The target was Pathogenesis-related protein 1, from bacteria.

Target sequence: MKPSVLSILAFLLSASMASYAANREPKDMAGHMIRAHNQIRKSLDLEGLTWSEPIAAYARQWAKHLATRGGCAMKHRPRTGKYAQRYGENIYWASPTRWSDGRREVQSIDPGVPVKRWADEAANYDYPTNTCDPGKVCGHYTQVVWRNSKQLGCAMALCPNKGQIWVCNYDPPGNYIGEKPY

Starting nanobody, numbered sequentially along its chain: QVQLVESGGGLVQAGDSLRLACAASGITFSDYNMGWFRQAPGKEREYIARITPVEGRAYYADSVKGRYTISRDNAKNTAYLQMNSLKPEDTANYYCAADTRGFGSGWRIEFLYWGQGTQVTVSS

In silico complex, binder last:
């Protein structure tokens, strides 16, 4: 009896997905992420964040989960259970590049891009009233500039569909209801 | 399983002090943020104070800063709210709340666990 083609195919798919997800983080993630956050925080006279490799590993676990078992969708860690959230969390998703010949490629995205996208929400945020413009989002920005957050860790994972998920985690967490970011 | 039980509410006169307590069960209390909120009739629930699990660092809403003090006693699994210089506008149902240390995603994220509330009425 010949070995089944199905067994060979399953093995190759498993190895390909694992290798693909593991090998694509930008070089100097820590340096880029710290600079991008701290540039914004300095503009508000806030203490800069410091990098935490344990928090980055925590972010990587979730990014890889979303990229593989989470359908390449932005979804925060759950509030309770085994994977319950321990830190503040910002997530960014980017689609693949689509070329006119039908090819899909992973976009080359600098870590500053997610941070800028999060910080641009400042335009929606009204500090005196601690409110967000109706129908808009402010929570990524308020976490970036959360005064009492001290440490940052981030990671990125590639999705099988050539999309990508970026996760940053913050300790202490921010965005508590009723509290101002700074 | 988780229970937060507030006590110490009542009717007081303006200028009086009152101390609320929140007894917690079904959680590892020392690992939880504890918070106090209030809701006056016809109004939305208002954040008052929060105290962190490890450092015991306190945070306050501007409306009560300087008049209220939040504290915790981890040996008794209890959080407290000391309210001084009470005003008629402090009249509300006061709720205790608890949430894990790892809370901070999204915008205006509510606490995970809530008590049933204790009424404070401040007469002029």
């Amino acid at each position: 009896m010949k070995p089944s083609v199905l067994s060979i195919l399953a093995f190759l798919l498993s190895a390909s997905m694992a290798s693909y997800a593991a090998n694509r983080e930008p070089k100097d993630m820590a340096g880029h992420m710290i600079r991008a956050h701290n540039q914004i925080r300095k503009s508000l006279d806030l203490e800069g964040l410091t990098w935490s490799e344990p928090i980055a590993a925590y972010a990587r676990q979730w990014a890889k989960h979303l990229a593989t078992r989470g359908g390449c969708a932005m979804k925060h860690r759950p509030r309770t259970g085994k994977y319950a959230q321990r830190y503040g969390e910002n997530i960014y998703w980017a689609s693949p590049t689509r070329w006119s010949d039908g090819r899909r490629e992973v976009q080359s995205i600098d870590p500053g891009v997610p941070v800028k996208r999060w910080a641009d929400e400042a335009a929606n945020y009204d500090y005196p009233t601690n409110t967000c413009d109706p129908g808009k989002v402010c929570g990524h920005y308020t976490q970036v500039v959360w005064r009492n957050s001290k440490q940052l860790g981030c990671a990125m994972a590639l999705c099988p569909n050539k999309g990508q998920i970026w996760v940053c985690n913050y300790d202490p967490p921010g965005n508590y209801i009723g509290e101002k970011p700074y | 399983q988780v229970q937060l039980v507030e006590s110490g509410g009542g009717l007081v006169q303006a200028g009086d002090s009152l101390r609320l307590a929140c007894a917690a069960s079904g959680i590892t209390f020392s690992d939880y943020n504890m918070g106090w909120f209030r809701q006056a009739p016809g109004k939305e629930r208002e954040y008052i104070a929060r105290i962190t699990p490890v450092e015991g660092r306190a945070y306050y809403a501007d409306s009560v800063k300087g008049r209220y003090t939040i504290s915790r006693d981890n040996a008794k699994n209890t959080a407290y709210l000391q309210m001084n210089s009470l005003k008629p506008e402090d009249t509300a149902n006061y709720y205790c709340a608890a949430d894990t240390r790892g809370f901070g995603s999204g915008w205006r994220i509510e606490f995970l666990y809530w008590g049933q509330g204790t009424q404070v009425t401040v007469s002029s």

All structures and changes in binding described here were predicted by computation, not measured.

Round 1 made F103Q/R108Y/I109V in the binder's CDR3. F103 had rested against target R79 and Y176, R108 had hydrogen-bonded to the target's N130 backbone and leaned on its I177, and I109 had made only glancing contacts. Predicted binding held steady, so the starting design remained the current lead. Q103 kept target Y176 and Y108 kept target I177, while new backbone hydrogen bonds involving target Q85 and H76 may have offset the contacts lost.

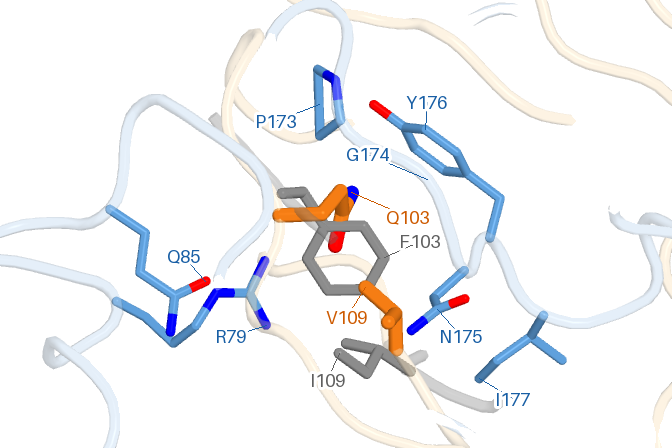
Edits F103Q and I109V are shown with old side chains in gray, new ones in orange, and target residues including R79, Y176 and I177 in blue. Here and below, any dashes link polar atoms that lie close in one sampled model; the text counts only contacts that most of the models share.

Round 2 introduced I109M/L112V in CDR3, where I109 had grazed target R79 and L112 had packed against it. With these edits, modelled affinity slipped. The variant could not be placed reliably on the target, though one possible cause was that the shorter valine no longer reached that arginine.

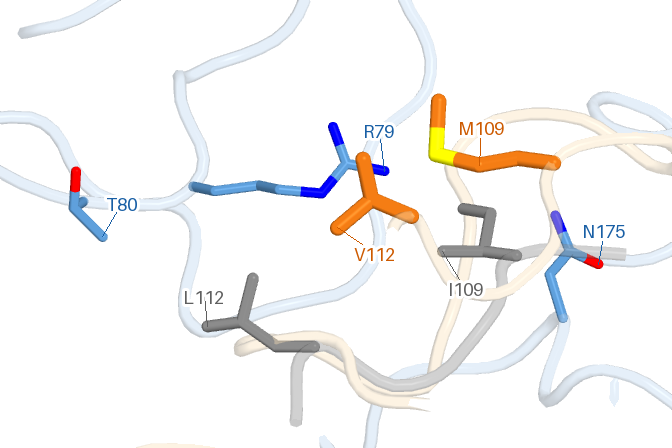
Edits I109M and L112V are shown near target R79, T80 and N175.

Round 3 combined R50I/F103L/L112W. In CDR2, R50 had lain against target Y176 and formed a salt bridge with target E179, while F103 and L112 had both contacted target R79. The edits likely made a looser binder than the current lead. No dependable pose emerged. Isoleucine could not supply the salt bridge, but the bulky tryptophan may also have contributed.

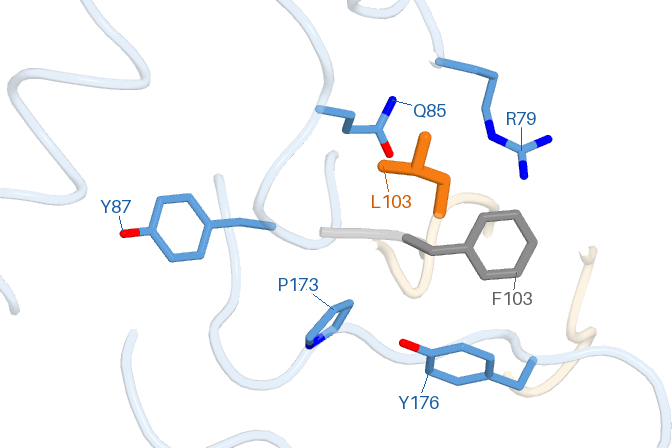
Edit F103L is overlaid on the earlier design's pose, near target R79, Q85 and Y176.

Round 4 tested G106Q/R108F/I109H. G106 had made a backbone hydrogen bond to target N175, R108 had engaged target N130 and I177, and I109 had brushed target R79. The variant's computed affinity seemed about the same as the current lead's. The hydrogen bonds from positions 106 and 108 disappeared, but F108 still covered target I177 and H109 settled against target R79, perhaps in compensation.

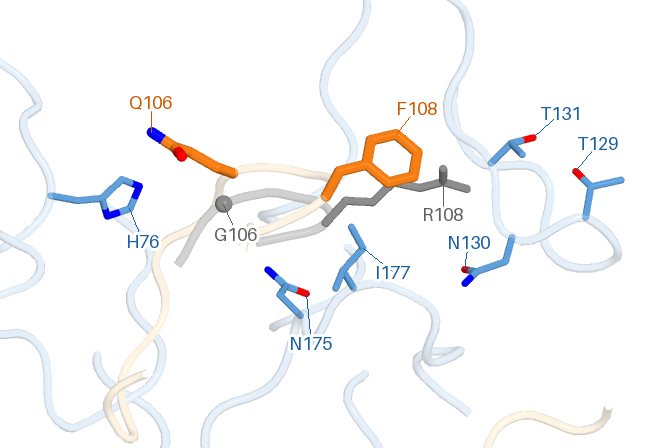
Edits G106Q and R108F are shown with target H76, N130, N175 and I177.

Round 5 paired R50L/S105Y. R50 had bridged to target E179, and S105 in CDR3 had sat against target H76 and hydrogen-bonded to target Q85. The affinity prediction pointed down. The binding geometry was uncertain, leaving either the lost charge pair or crowding by the tyrosine as a plausible cause.

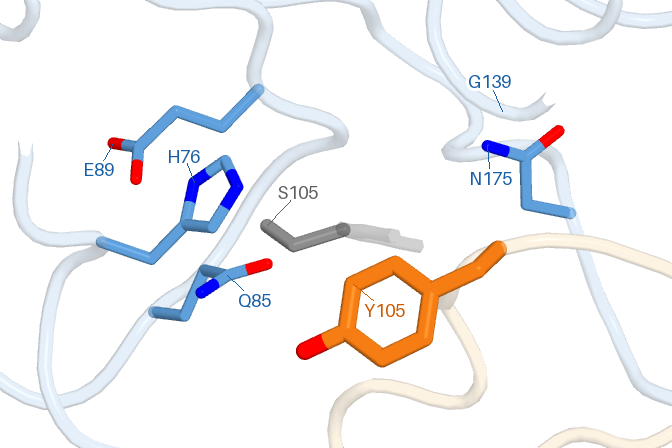
Edit S105Y is overlaid on the earlier design's pose, among target H76, Q85 and E89.

Round 6 tried F103L/E110N. F103 had touched target R79 and Y176, and E110 had made a backbone hydrogen bond to the same arginine. Binding held steady, according to the model. L103 retained target Y176 and N110 retained the backbone bond, suggesting that neither the aromatic ring nor the negative charge was essential.

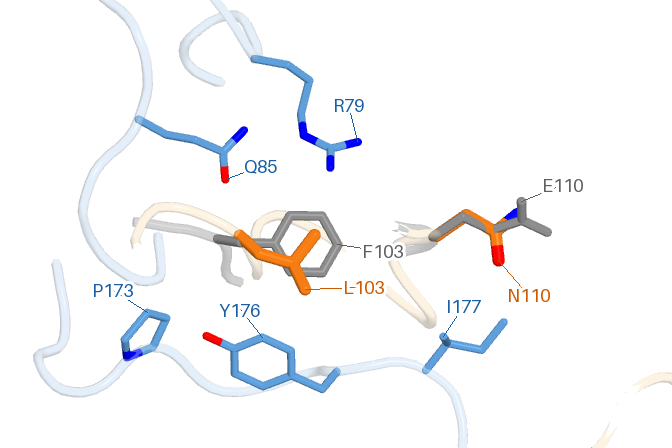
Edits F103L and E110N are shown beside target R79, Y176 and I177.

Round 7 made F103Q/W107Y. F103 had lain on target R79 and Y176, while W107 had spread across target Y125, N130, T131, C132, C138, G139 and T142. With both replaced, predicted affinity was preserved. The new side chains only skimmed the target, and neighboring hydrogen bonds vanished, so the contacts did not explain this tolerance.

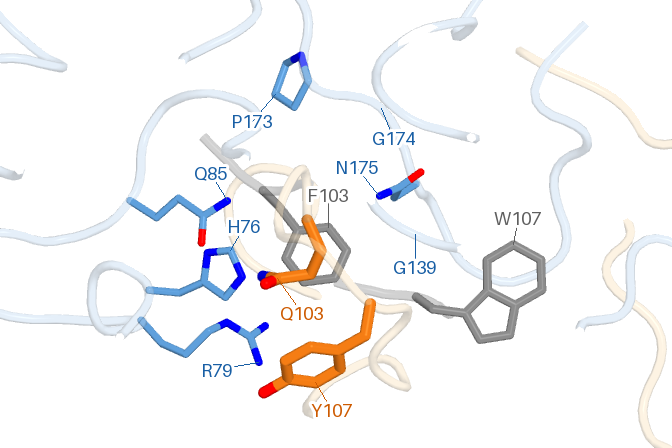
Edits W107Y and F103Q are shown with target H76, Q85, G139 and N175.

Round 8 introduced Y59L/F103H/F111I. Y59 in CDR2 had packed against target N148 and hydrogen-bonded to it, and both phenylalanines had contacted target Y176. The result was likely a looser binder than the current lead. Its pose was unresolved. Since position 103 had tolerated other residues, suspicion fell more on losing the rings at 59 and 111.

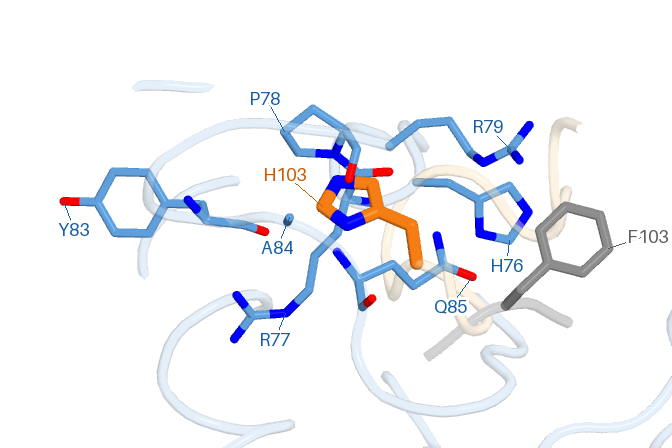
Edit F103H is overlaid on the earlier design's pose, near target H76, R79 and Q85.

Round 9 replaced CDR3 arginines through R101N/R108W. R101 had formed a salt bridge with target D171, and R108 had reached target N130 and I177. The variant's modelled affinity appeared lower than the current lead's. Without a trustworthy structure, the loss of positive charge could not be separated from the added bulk of tryptophan.

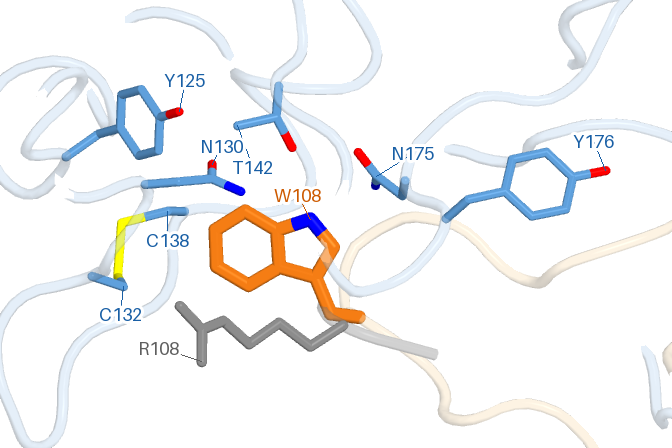
Edit R108W is shown among target Y125, N130, C132 and C138.

Round 10 tested R50K/T100S. R50 had engaged target Y176 and E179, whereas T100 in CDR3 had only grazed target Q85 and Y176. Predicted affinity registered a decline, and no reliable pose was found. Lysine preserved the charge, so arginine's reach and flat guanidinium group may have mattered, although T100S could not be excluded.

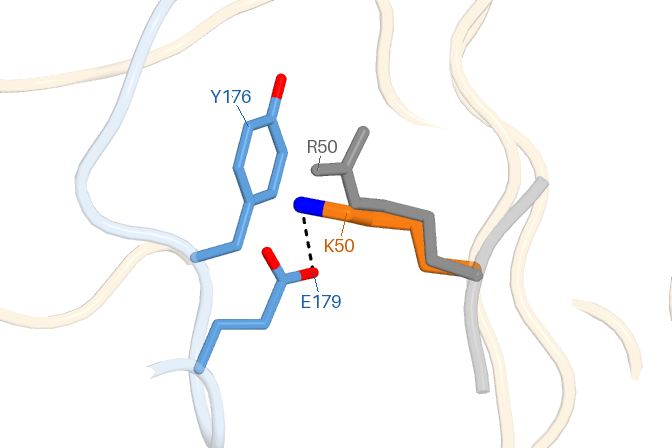
Edit R50K is shown with target Y176 and E179.

Round 11 tried E110P/F111Y in CDR3. E110 had made its backbone hydrogen bond to target R79, and F111 had rested on target Y176. Binding rose sharply, according to the model, and this variant became the current lead. Y111 now lay against target I177, P110 touched the target only lightly, and binder G102 gained a backbone hydrogen bond to target Q85. Proline may have stiffened the loop in a favorable shape, but neither edit was tested alone.

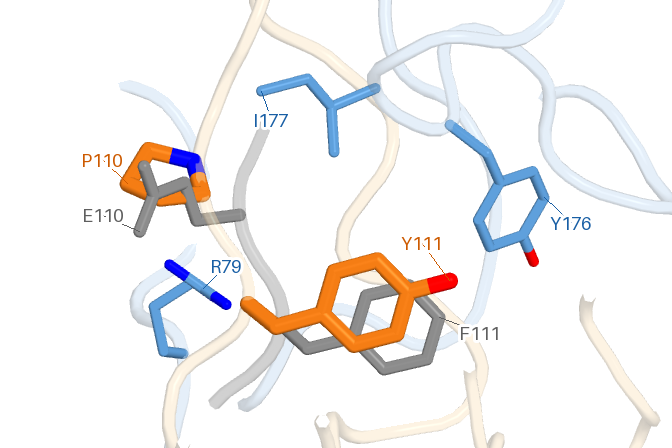
Edits F111Y and E110P are shown beside target R79, Y176 and I177.

Round 12 applied R50Y/D99E to the new lead. R50 had formed a salt bridge with target E179, and D99 in CDR3 another with target R79. With these edits, computed affinity fell steeply. The complex could not be modelled with confidence. Tyrosine removed a positive charge, and the longer glutamate may have misaligned the other pair.

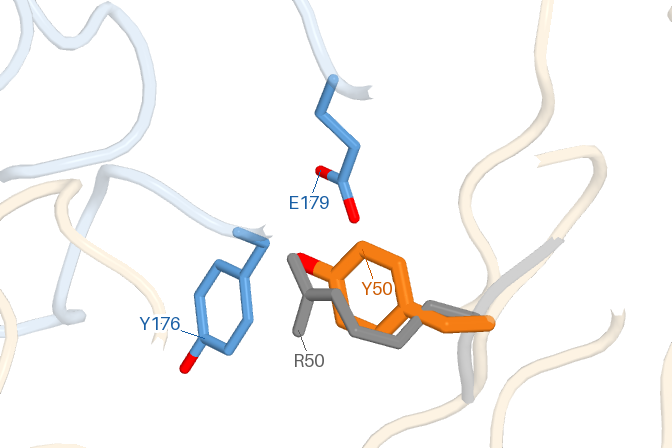
Edit R50Y is overlaid on the earlier design's pose, beside target Y176 and E179.

Round 13 made S105T/G106S. In the current lead, S105 had packed against target H76 and E89 and hydrogen-bonded to target Q85 and the E89 backbone, while G106 had brushed target N175. The pair likely made the binder looser. T105 kept the packing without the hydrogen bonds, S106 found no steady partner, and binder G104 lost its backbone bond to target N175. The added bulk may have displaced this turn.

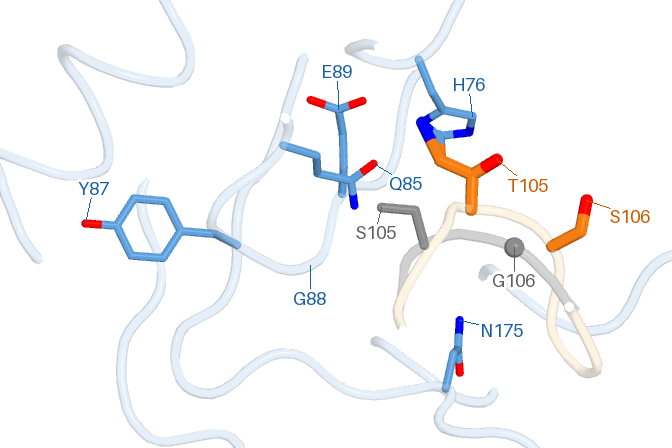
Edits S105T and G106S are shown with target H76, Q85, E89 and N175.

Round 14 combined F103G/S105T/W107Y. F103 had contacted target R79 and Y176, S105 had engaged target H76, Q85 and E89, and W107 had covered the patch around target C132 and C138. Predicted affinity appeared higher, and the variant became the current lead, carrying E110P/F111Y with it. T105 stayed on target H76, Y107 met target V137, and binder G104 traded its bond to target N175 for one to the target's G174 backbone. Binder R101 lost its salt bridge. Because S105T and W107Y had appeared before without a gain, glycine may have let the loop accommodate them, though no variant isolated it.

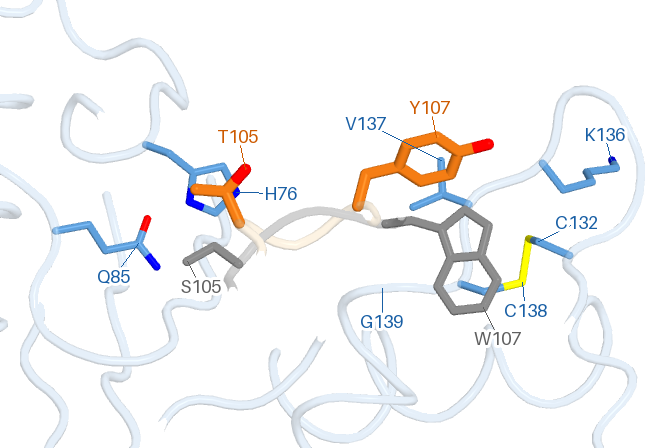
Edits W107Y and S105T are shown near target H76, Q85, V137 and C138.

Round 15 introduced G102R/G104D. Through their backbones, G102 had hydrogen-bonded to target Q85 and G104 to target G174. The affinity prediction pointed far down. Both bonds were gone, the new side chains made only faint contacts, and binder F37 and Y111 left target I177. This stretch probably needed glycine's small size or flexibility to lie close to the target.

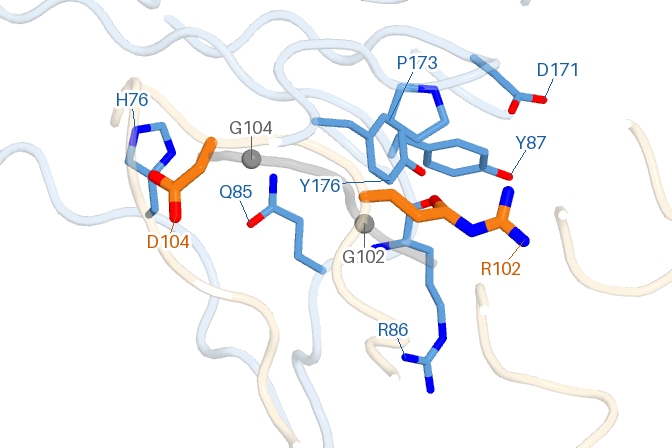
Edits G102R and G104D are shown among target H76, Q85, R86 and Y176.

Round 16 tried E55D/I109R. E55 in CDR2 had made no lasting contact, and I109 had skimmed target R79 and I177. Modelled binding rose, and both edits entered the current lead. D55 still had no steady partner, while R109 lay against target R79 despite their like charges. Binder P110 gained a backbone hydrogen bond to that arginine, and binder R101 packed against target R86. Arginines can stack face to face, which might explain the gain, but a contribution from D55 remained possible.

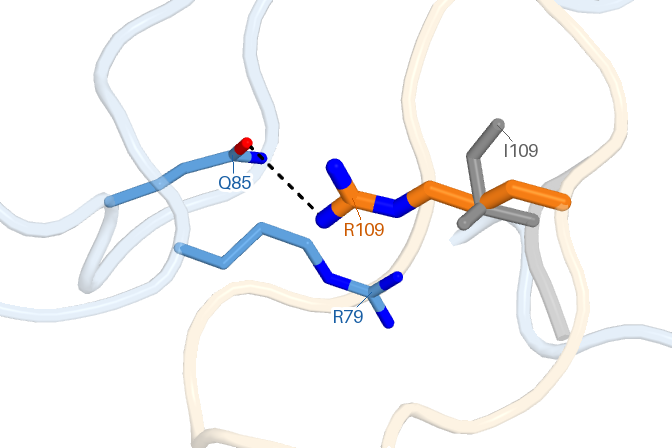
Edit I109R is shown with target R79 and Q85.

Round 17 tested Y59R/G102P/T105V. Y59 had rested on target N148, G102 had hydrogen-bonded to target Q85, and T105 had touched target H76 and made a backbone bond to target N175. With these edits, predicted affinity dropped greatly, and the current lead stood. No convincing pose was obtained. Proline restricts the backbone and lacks an amide hydrogen, making G102P a plausible but unproven cause.

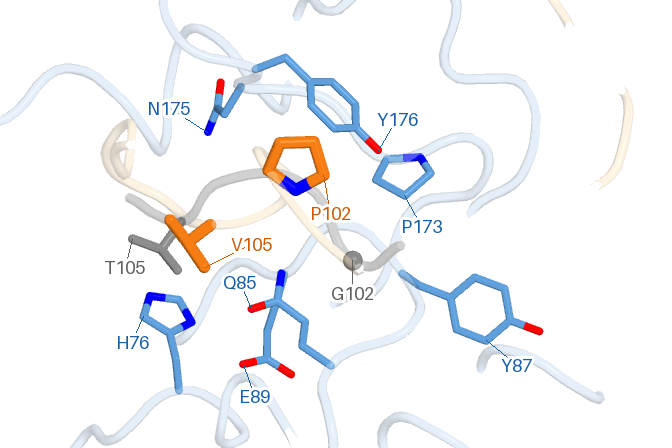
Edits G102P and T105V are overlaid on the earlier design's pose, near target H76, Q85 and N175.

The best design overall came from round 16 and carried E55D/F103G/S105T/W107Y/I109R/E110P/F111Y. It was predicted to bind far better than the starting nanobody, with a confidently modelled interface.

Final sequence: QVQLVESGGGLVQAGDSLRLACAASGITFSDYNMGWFRQAPGKEREYIARITPVDGRAYYADSVKGRYTISRDNAKNTAYLQMNSLKPEDTANYYCAADTRGGGTGYRRPYLYWGQGTQVTVSS

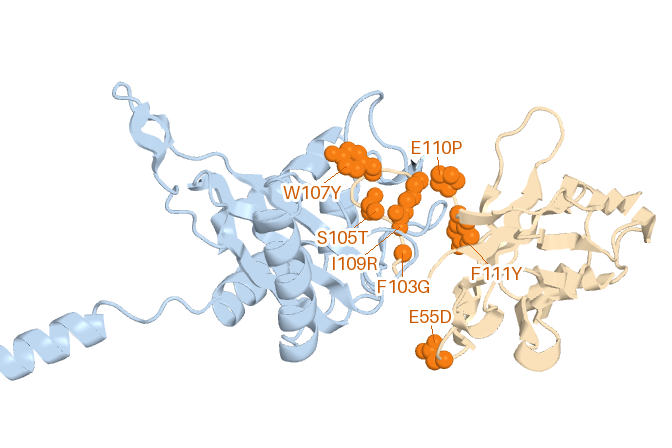
The whole final complex is shown with the target in pale blue, the binder in pale orange, and side chains that differ from the start as orange spheres.

The predictions favored a binder that held the target's Y176 to E179 loop with aromatic and polar side chains. Binder N33 and R50 met target Y176, binder F37 and Y111 covered target I177, and binder Y47 and R50 bonded to target E179. Around target R79, they favored a binder aspartate at 99 for the salt bridge, arginine at 109 and leucine at 112 for packing, and proline at 110 together with tyrosine at 111.

In the middle of CDR3, close backbone approach seemed to count for more than large side chains. The favored loop had glycines at 102, 104 and 106 bonding to target Q85, G174 and G139. It also had glycine at 103, threonine at 105 against target H76 and tyrosine at 107 against target V137, which helped as a set.

The predictions argued against replacing binder R50, even with lysine, against putting large residues or proline in place of G102 or G104, and more tentatively against altering Y59, D99, R101 or L112. Each of these cautions rested on edits made in combination, with the most consistent evidence supporting arginine at position 50.